Target, fungal tubulin-specific chaperone A: MPPLSPLSIATAAVQRLVKEEASYHRELKQQEDRIKRLEAEQPGEDADGNREYMLKQEHQALEETKKVLPNMKQKILESIAKVDHLLVEEGQKGMGSNVADINAAKEAISQAKTAIREVS

Starting design, an 85-residue minibinder: MNYEIFEFIIEMFQRIRNEPNFPREDRPILRELREMIYEIENQLIDEPNMSEEEEEEMHERLQRAWRILMELIRRAREGRRRRRR

The predicted pose of the binder on its target:
């Protein structure tokens, strides 16, 4: 198998980051919903340390998810810029250009830009 | 060779990230591993013509990421067994 080009590697990176960001947003929503349910539980034992412990655990998990998301948006933007730069270099090869890599890169950028707008 | 190792690491990382019973206390380690993996990927993109010394350093980074990943997988399996009991 010949080694992959930087353009194809960067394209895969963009695609992967977009999928991960979407997954973390789903997880964030699920974490918020679980916390709301735990906070809404009124009829508990007065010594119910289990509910307070579970809330602490869920809040810790939520905070870790929140740390990831701003960083991922920045990484997606940086990854788009890398693919854009590599597309220019690939186009400058003329007849030596890899059309499949170019098309995949353009599609990946389009999907990434859409994903960023939906979270703004 | 290092890119193929990277592909194995990222595939396994995606599998463990999607585990429904992944231990909550290990999430900070998972976040650090994710950052490590992304920095490795960026280096592979930015430096397509690494020297022999640079390739060896990359291989060591991949081995460290792999060891962390294997520990997270082991801990996820341990937590699942406890839930069944």
């Amino acid at each position: 198998m010949p080694p992959l080009s930087p353009l194809s590697i960067a394209t895969a990176a963009v695609q992967r980051l977009v999928k991960e960001e979407a997954s973390y947003h789903r997880e964030l929503k699920q974490q918020e919903d679980r916390i709301k349910r735990l906070e809404a539980e009124q009829p508990g034992e007065d010594a119910d340390g289990n509910r307070e412990y579970m809330l602490k655990q869920e809040h810790q998990a939520l905070e870790e998810t929140k740390k990831v998301l701003p960083n991922m948006k920045q990484k997606i933007l940086e990854s788009i810029a890398k693919v854009d730069h590599l597309l220019v270099e690939e186009g400058q090869k003329g007849m030596g250009s890899n059309v499949a890599d170019i098309n995949a890169a353009k599609e990946a950028i389009s999907q990434a830009k859409t994903a960023i707008r939906e979270v703004s | 060779m290092n890119y193929e190792i990277f592909e194995f690491i990222i595939e396994m990382f995606q599998r463990i990230r999607n585990e429904p019973n992944f231990p909550r206390e290990d999430r900070p380690i998972l976040r650090e591993l994710r950052e490590m993996i992304y920095e490795i990927e960026n280096q592979l993109i930015d430096e397509p013509n690494m020297s022999e010394e640079e390739e060896e350093e990359m291989h060591e980074r991949l081995q460290r990421a792999w060891r962390i990943l294997m520990e997270l997988i082991r801990r996820a399996r341990e937590g699942r067994r406890r839930r069944r009991r």

The site was a largely helical surface of the target, met by the first two helices of the binder. At one end, target L4, P6, I9 and A10 formed a nonpolar patch beneath binder Y3, I45 and P48. Much of the rest was charged: binder arginines paired with target E27, E58 and E64, and binder carboxylates with target R16, K75 and K82. All structures and binding outcomes described here were computed, and none was measured.

## Step 1: R17->F, P28->I, E35->K

This variant was expected to bind far more weakly than the starting design. Binder R17 had hydrogen-bonded to target S23 and Y24 and paired with target E27, binder P28 had rested on target E64, and binder E35 had paired with target K75. The swaps removed the charges needed for both salt bridges, but no reliable complex emerged to show which mattered most.

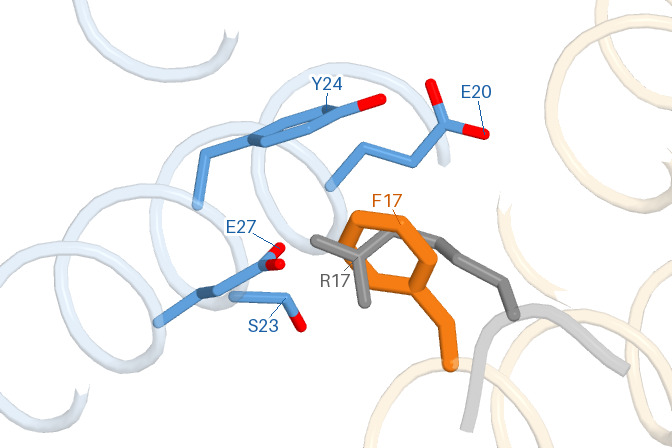
Binder R17->F near target S23, Y24 and E27, with the old side chain gray, the new one orange and target residues blue. Only one of the repeated predictions is pictured each time, with dashes for its possible hydrogen bonds; some don't hold up in repeat predictions, and the text doesn't count them.

## Step 2: E41->L

Against the starting design, E41->L was predicted to give a far poorer binder. In helix 2, binder E41 had lain against target A13 and formed a salt bridge with target R16. The variant could not be placed with confidence, but leucine offers only nonpolar contact, so the lost charge pair was a likely cause.

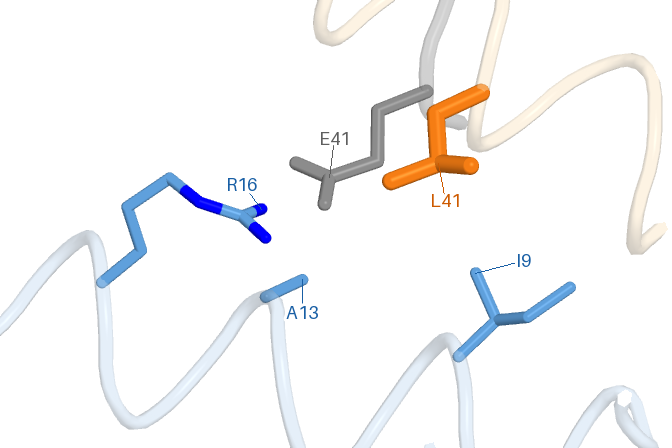
Binder E41->L, overlaid on the earlier pose, beside target A13 and R16.

## Step 3: E41->R

With E41->R on the binder, predicted binding fell far below that of the starting design. The swap replaced the acidic partner of target R16 with another positive charge, presumably turning attraction into repulsion. No dependable bound structure was obtained.

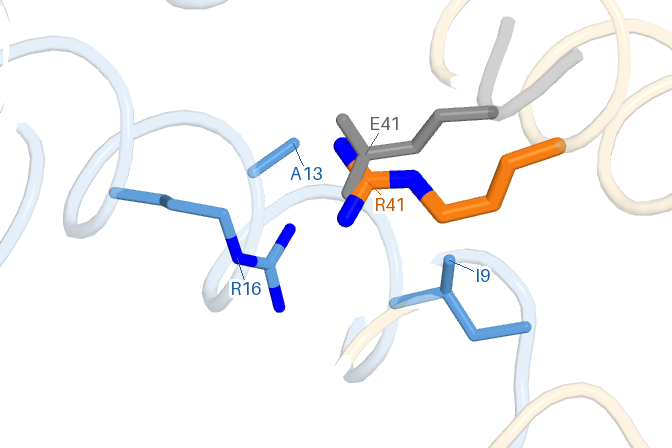
Binder E41->R, overlaid on the earlier pose, beside target A13 and R16.

## Step 4: R31->E

The R31->E variant was expected to bind about as tightly as the starting design, which was retained. In helix 2, binder R31 had paired with target E64 while lying close to the like charge of target K67. Glutamate gave up both, kept contact with target V68 and hydrogen-bonded to target Y24. Among other shifts, binder R24 took up a salt bridge with target E64, so gains and losses may have cancelled.

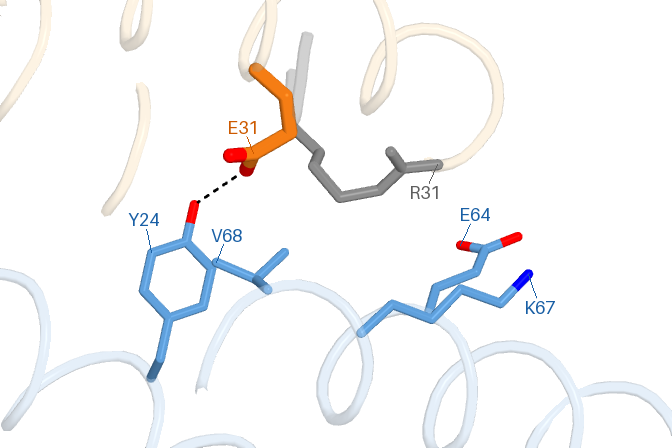
Binder R31->E among target Y24, E64, K67 and V68.

## Step 5: R27->I, E35->L, I45->V

These helix 2 swaps were predicted to leave the binder far poorer than the starting design. Binder R27 and E35 had formed salt bridges with target E27 and K75, respectively, which nonpolar side chains cannot make. Valine also shortened the side chain that had covered target I9 and A10. No convincing complex was found, and the three effects could not be separated.

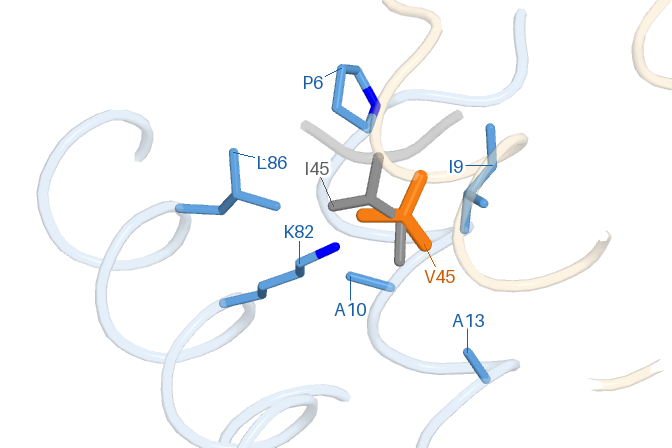
Binder I45->V with target I9, A10 and neighbouring residues.

## Step 6: F6->L, E41->D, N42->I

With these swaps, predicted binding was lower than for the starting design. Binder F6, in helix 1, had only grazed target R16, and leucine made no lasting contact. Binder D41 kept the salt bridge to target R16 but, being shorter, no longer touched target A13. Binder I42 lay against target K82 where asparagine had hydrogen-bonded, and binder Y38 moved its hydrogen bond from target E20 to E78. Any of these changes could have contributed.

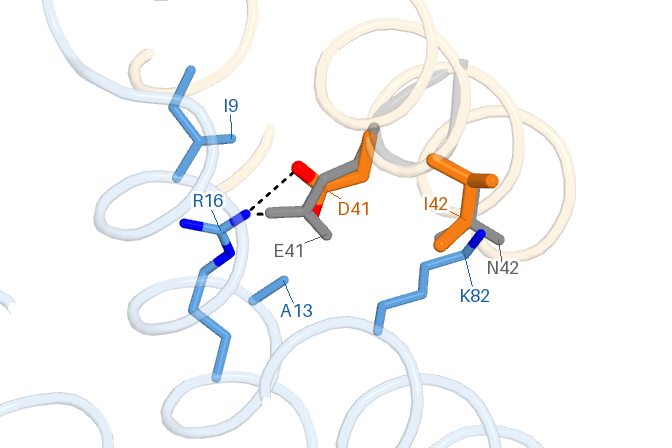
Binder E41->D and N42->I with target A13, R16 and K82.

## Step 7: Y3->R, N42->I, I45->M

This variant was expected to bind far more weakly than the starting design. Binder Y3, in helix 1, had covered target L4 and I9, and binder I45 had covered target I9 and A10. A charge and a more flexible side chain may have suited that nonpolar patch poorly, while binder I42 could not renew the hydrogen bond to target K82. The new contacts remained uncertain.

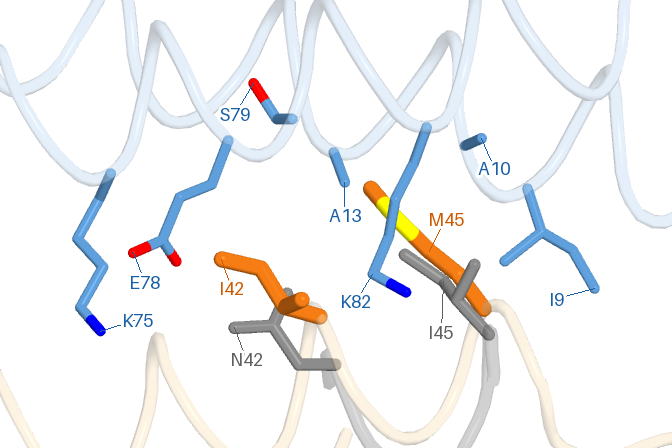
Binder I45->M and N42->I with target I9, A10 and K82.

## Step 8: I45->L

Against the starting design, I45->L alone was predicted to give a far poorer binder. Leucine matches isoleucine in size and is similarly nonpolar, but branches one carbon farther from the backbone. The fit against target I9 and A10 may therefore have depended on shape, although no reliable pose was available to confirm this.

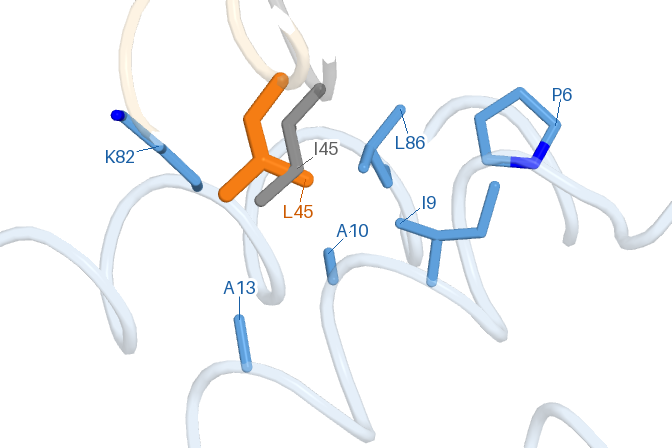
Binder I45->L with target P6, I9, A10 and A13.

## Step 9: R27->M

With R27->M on the binder, predicted binding dropped far below the starting level. Binder R27 had leaned on target A61 and E64 and paired with target E27. Methionine retains a long, flexible chain without the charge, which suggested that the salt bridge mattered. The variant's placement on the target was unresolved.

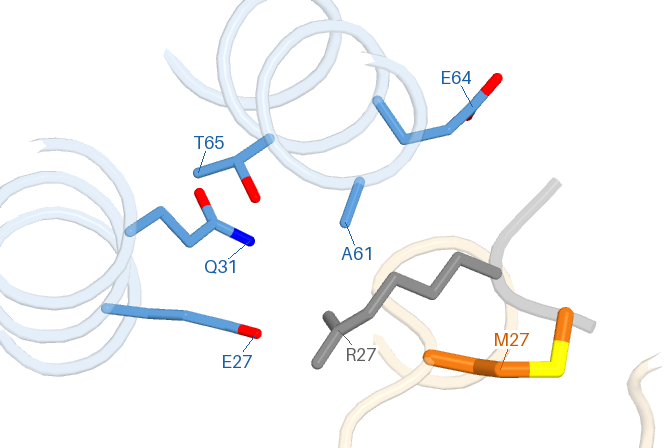
Binder R27->M, overlaid on the earlier pose, near target E27, A61 and E64.

## Step 10: R24->N

The R24->N variant was expected to bind more tightly than the starting design and became the best design so far. Early in helix 2, binder R24 had touched target Q57 and A61 and paired with target E58, but it also lay near the positive charge of target R34. Asparagine instead hydrogen-bonded to the backbone and side chain of target Q57, and binder R34 gained a hydrogen bond to target Y24. Relief of repulsion and the new bonds plausibly outweighed the lost salt bridge.

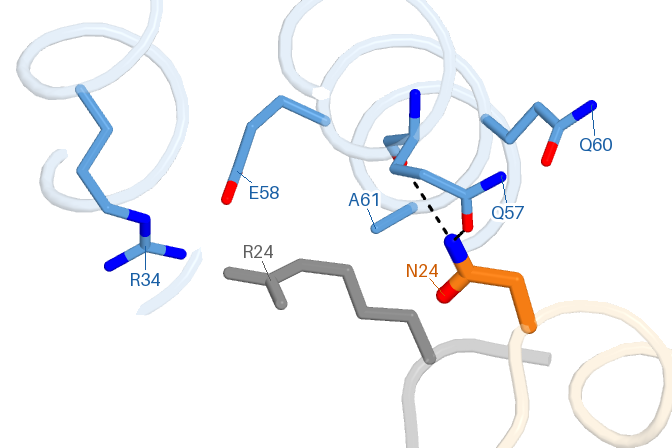
Binder R24->N among target R34, Q57, E58 and A61.

## Step 11: I10->D, P28->N, E35->L

Against the best design so far, these swaps were predicted to give a far poorer binder. Binder I10, in helix 1, had rested on target R16, and binder P28 on target E64. Binder E35 had engaged target N71 and K75. Aspartate might in principle pair with target R16, but any such gain apparently failed to offset the losses. No trustworthy complex was obtained.

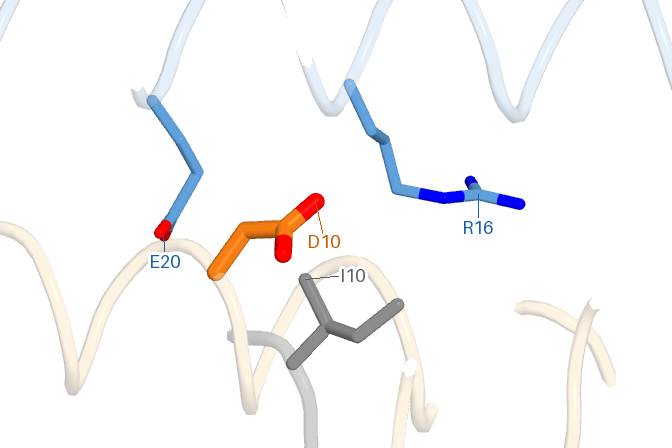
Binder I10->D beside target R16 and E20.

## Step 12: N24->Q, Y38->R, N42->L

With these helix 2 swaps, predicted binding rose above that of the best design so far, and all three were carried forward. Binder Q24 touched target A61 in place of the hydrogen bonds to target Q57, and binder L42 lay against target K82 much as asparagine had. Binder Y38 had contacted target L17 and K75 and hydrogen-bonded to target E20. Arginine instead formed a salt bridge with target E78 and hydrogen bonds to target S79 and the K75 backbone.

Elsewhere, binder R34 left target Y24 to pair with target E20, and binder N18 gained a hydrogen bond to target S23. This richer polar network may explain the improvement, though no swap was tested alone.

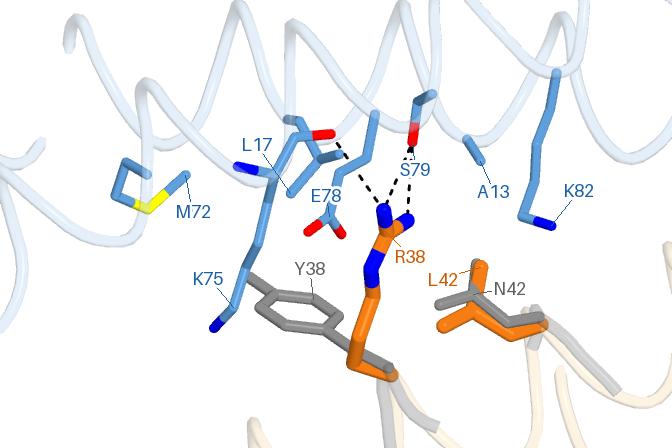
Binder Y38->R and N42->L with target L17, K75, E78, S79 and K82.

## Step 13: I10->A, R17->Q, R64->E

This variant was expected to bind far more weakly than the best design so far. Alanine removed most of the side chain that had met target R16, and glutamine removed the charge that had paired with target E27. Binder R64, in helix 3, had made no persistent target contact. The helix 1 swaps were thus the likelier causes, but the complex could not be modelled reliably.

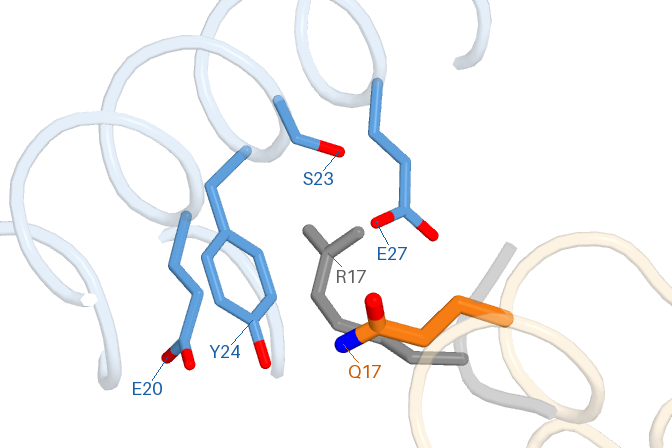
Binder R17->Q, overlaid on the earlier pose, near target S23, Y24 and E27.

## Step 14: I10->D, P28->K, E41->Y

These swaps were predicted to leave the binder far poorer than the best design so far. Binder I10 and E41 had both contacted target R16, and binder P28 had touched target E64. No clear pose emerged. Tyrosine's inability to keep the salt bridge fitted steps 2 and 3, although the other swaps may have added to the loss.

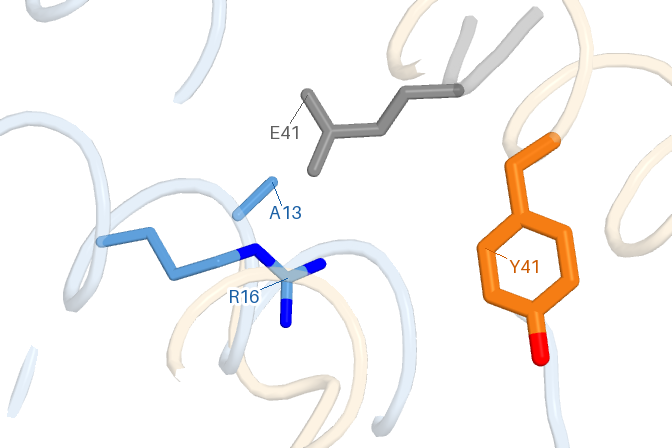
Binder E41->Y, overlaid on the earlier pose, beside target A13 and R16.

## Step 15: R17->Q

With R17->Q alone, predicted binding fell far below that of the best design so far. Binder R17 had contacted target S23, Y24 and E27, and the variant had no well-defined pose. Glutamine can still hydrogen-bond, but it is shorter and neutral, so arginine's reach and charge probably mattered. This swap could by itself have accounted for step 13.

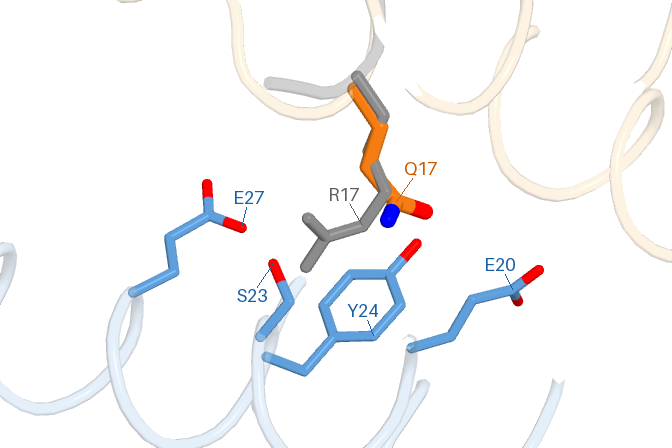
Binder R17->Q, overlaid on the earlier pose, with target E20, S23, Y24 and E27.

## Step 16: I10->W, Q24->N, D46->F

This variant was expected to bind more weakly than the best design so far. Late in helix 2, binder F46 exchanged a salt bridge with target K82 for packing against target A10, S79, K82, V83 and L86. Binder N24 left target A61 and hydrogen-bonded to target Q57 and Q60. However, binder W10 lost contact with target R16 and the pose shifted, separating binder Y3, Q14 and N18 from target L4, E20 and S23, respectively. The new contacts apparently did not repay these losses.

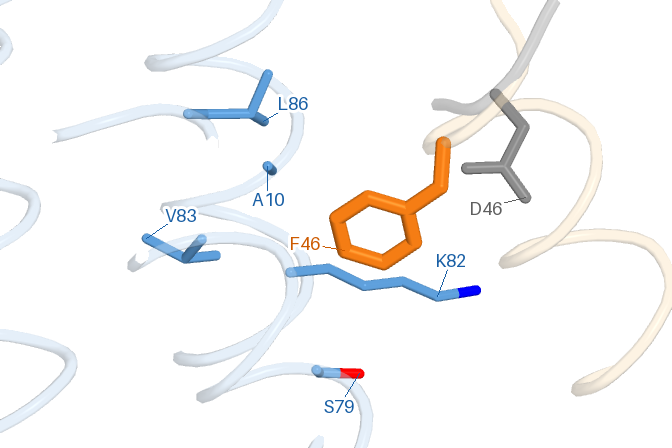
Binder D46->F among target A10, S79, K82, V83 and L86.

## Step 17: L42->D

Against the best design so far, L42->D was predicted to give a poorer binder. Aspartate formed a salt bridge with target K82 where leucine had packed, but binder R38 lost its hydrogen bond to the backbone of target K75. Because binder D46 already paired with that same K82, a second carboxylate may have added too little to cover the cost of shedding water.

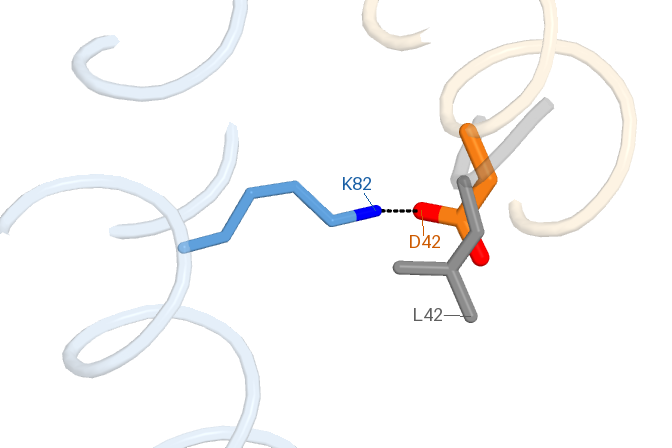
Binder L42->D beside target K82.

## Final design and preferences of the target

The best design overall came from step 12 and differed from the start by R24->Q, Y38->R and N42->L. It was predicted to bind far better than the starting design, with a confidently modelled interface.

Final sequence: MNYEIFEFIIEMFQRIRNEPNFPQEDRPILRELREMIREIELQLIDEPNMSEEEEEEMHERLQRAWRILMELIRRAREGRRRRRR

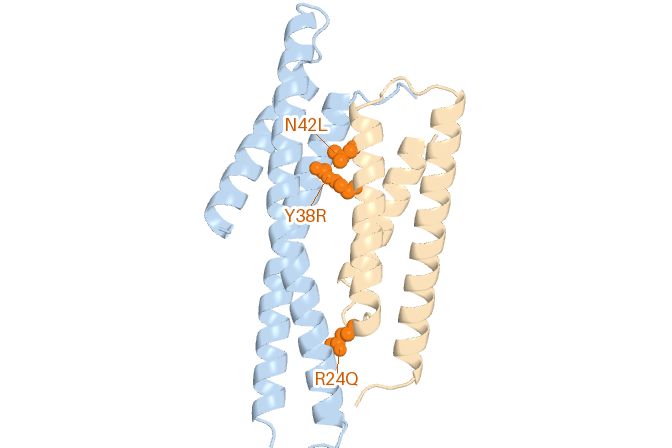
The final complex, with the target pale blue, the binder pale orange and side chains that differ from the start as orange spheres.

The predictions favored a binder that matched the target's charges and fitted its nonpolar patch closely. Single swaps gave the clearest support for arginine at binder positions 17 and 27, facing target E27, for glutamate at 41, facing target R16, and for isoleucine at 45, over target I9 and A10. They also favored a neutral amide over arginine at binder position 24, near target R34, and leucine over aspartate at 42. Arginine at binder position 38, reaching target E78 and S79, was favored as part of a combination. Binder Y3, I10, P28, E35 and D46 made contacts throughout the retained designs but were never changed alone, whereas position 31 tolerated a charge reversal.

The predictions disfavored removing the charge at binder positions 17, 27 or 41, altering the branching at 45, and adding local contacts at the expense of those already made elsewhere in the interface.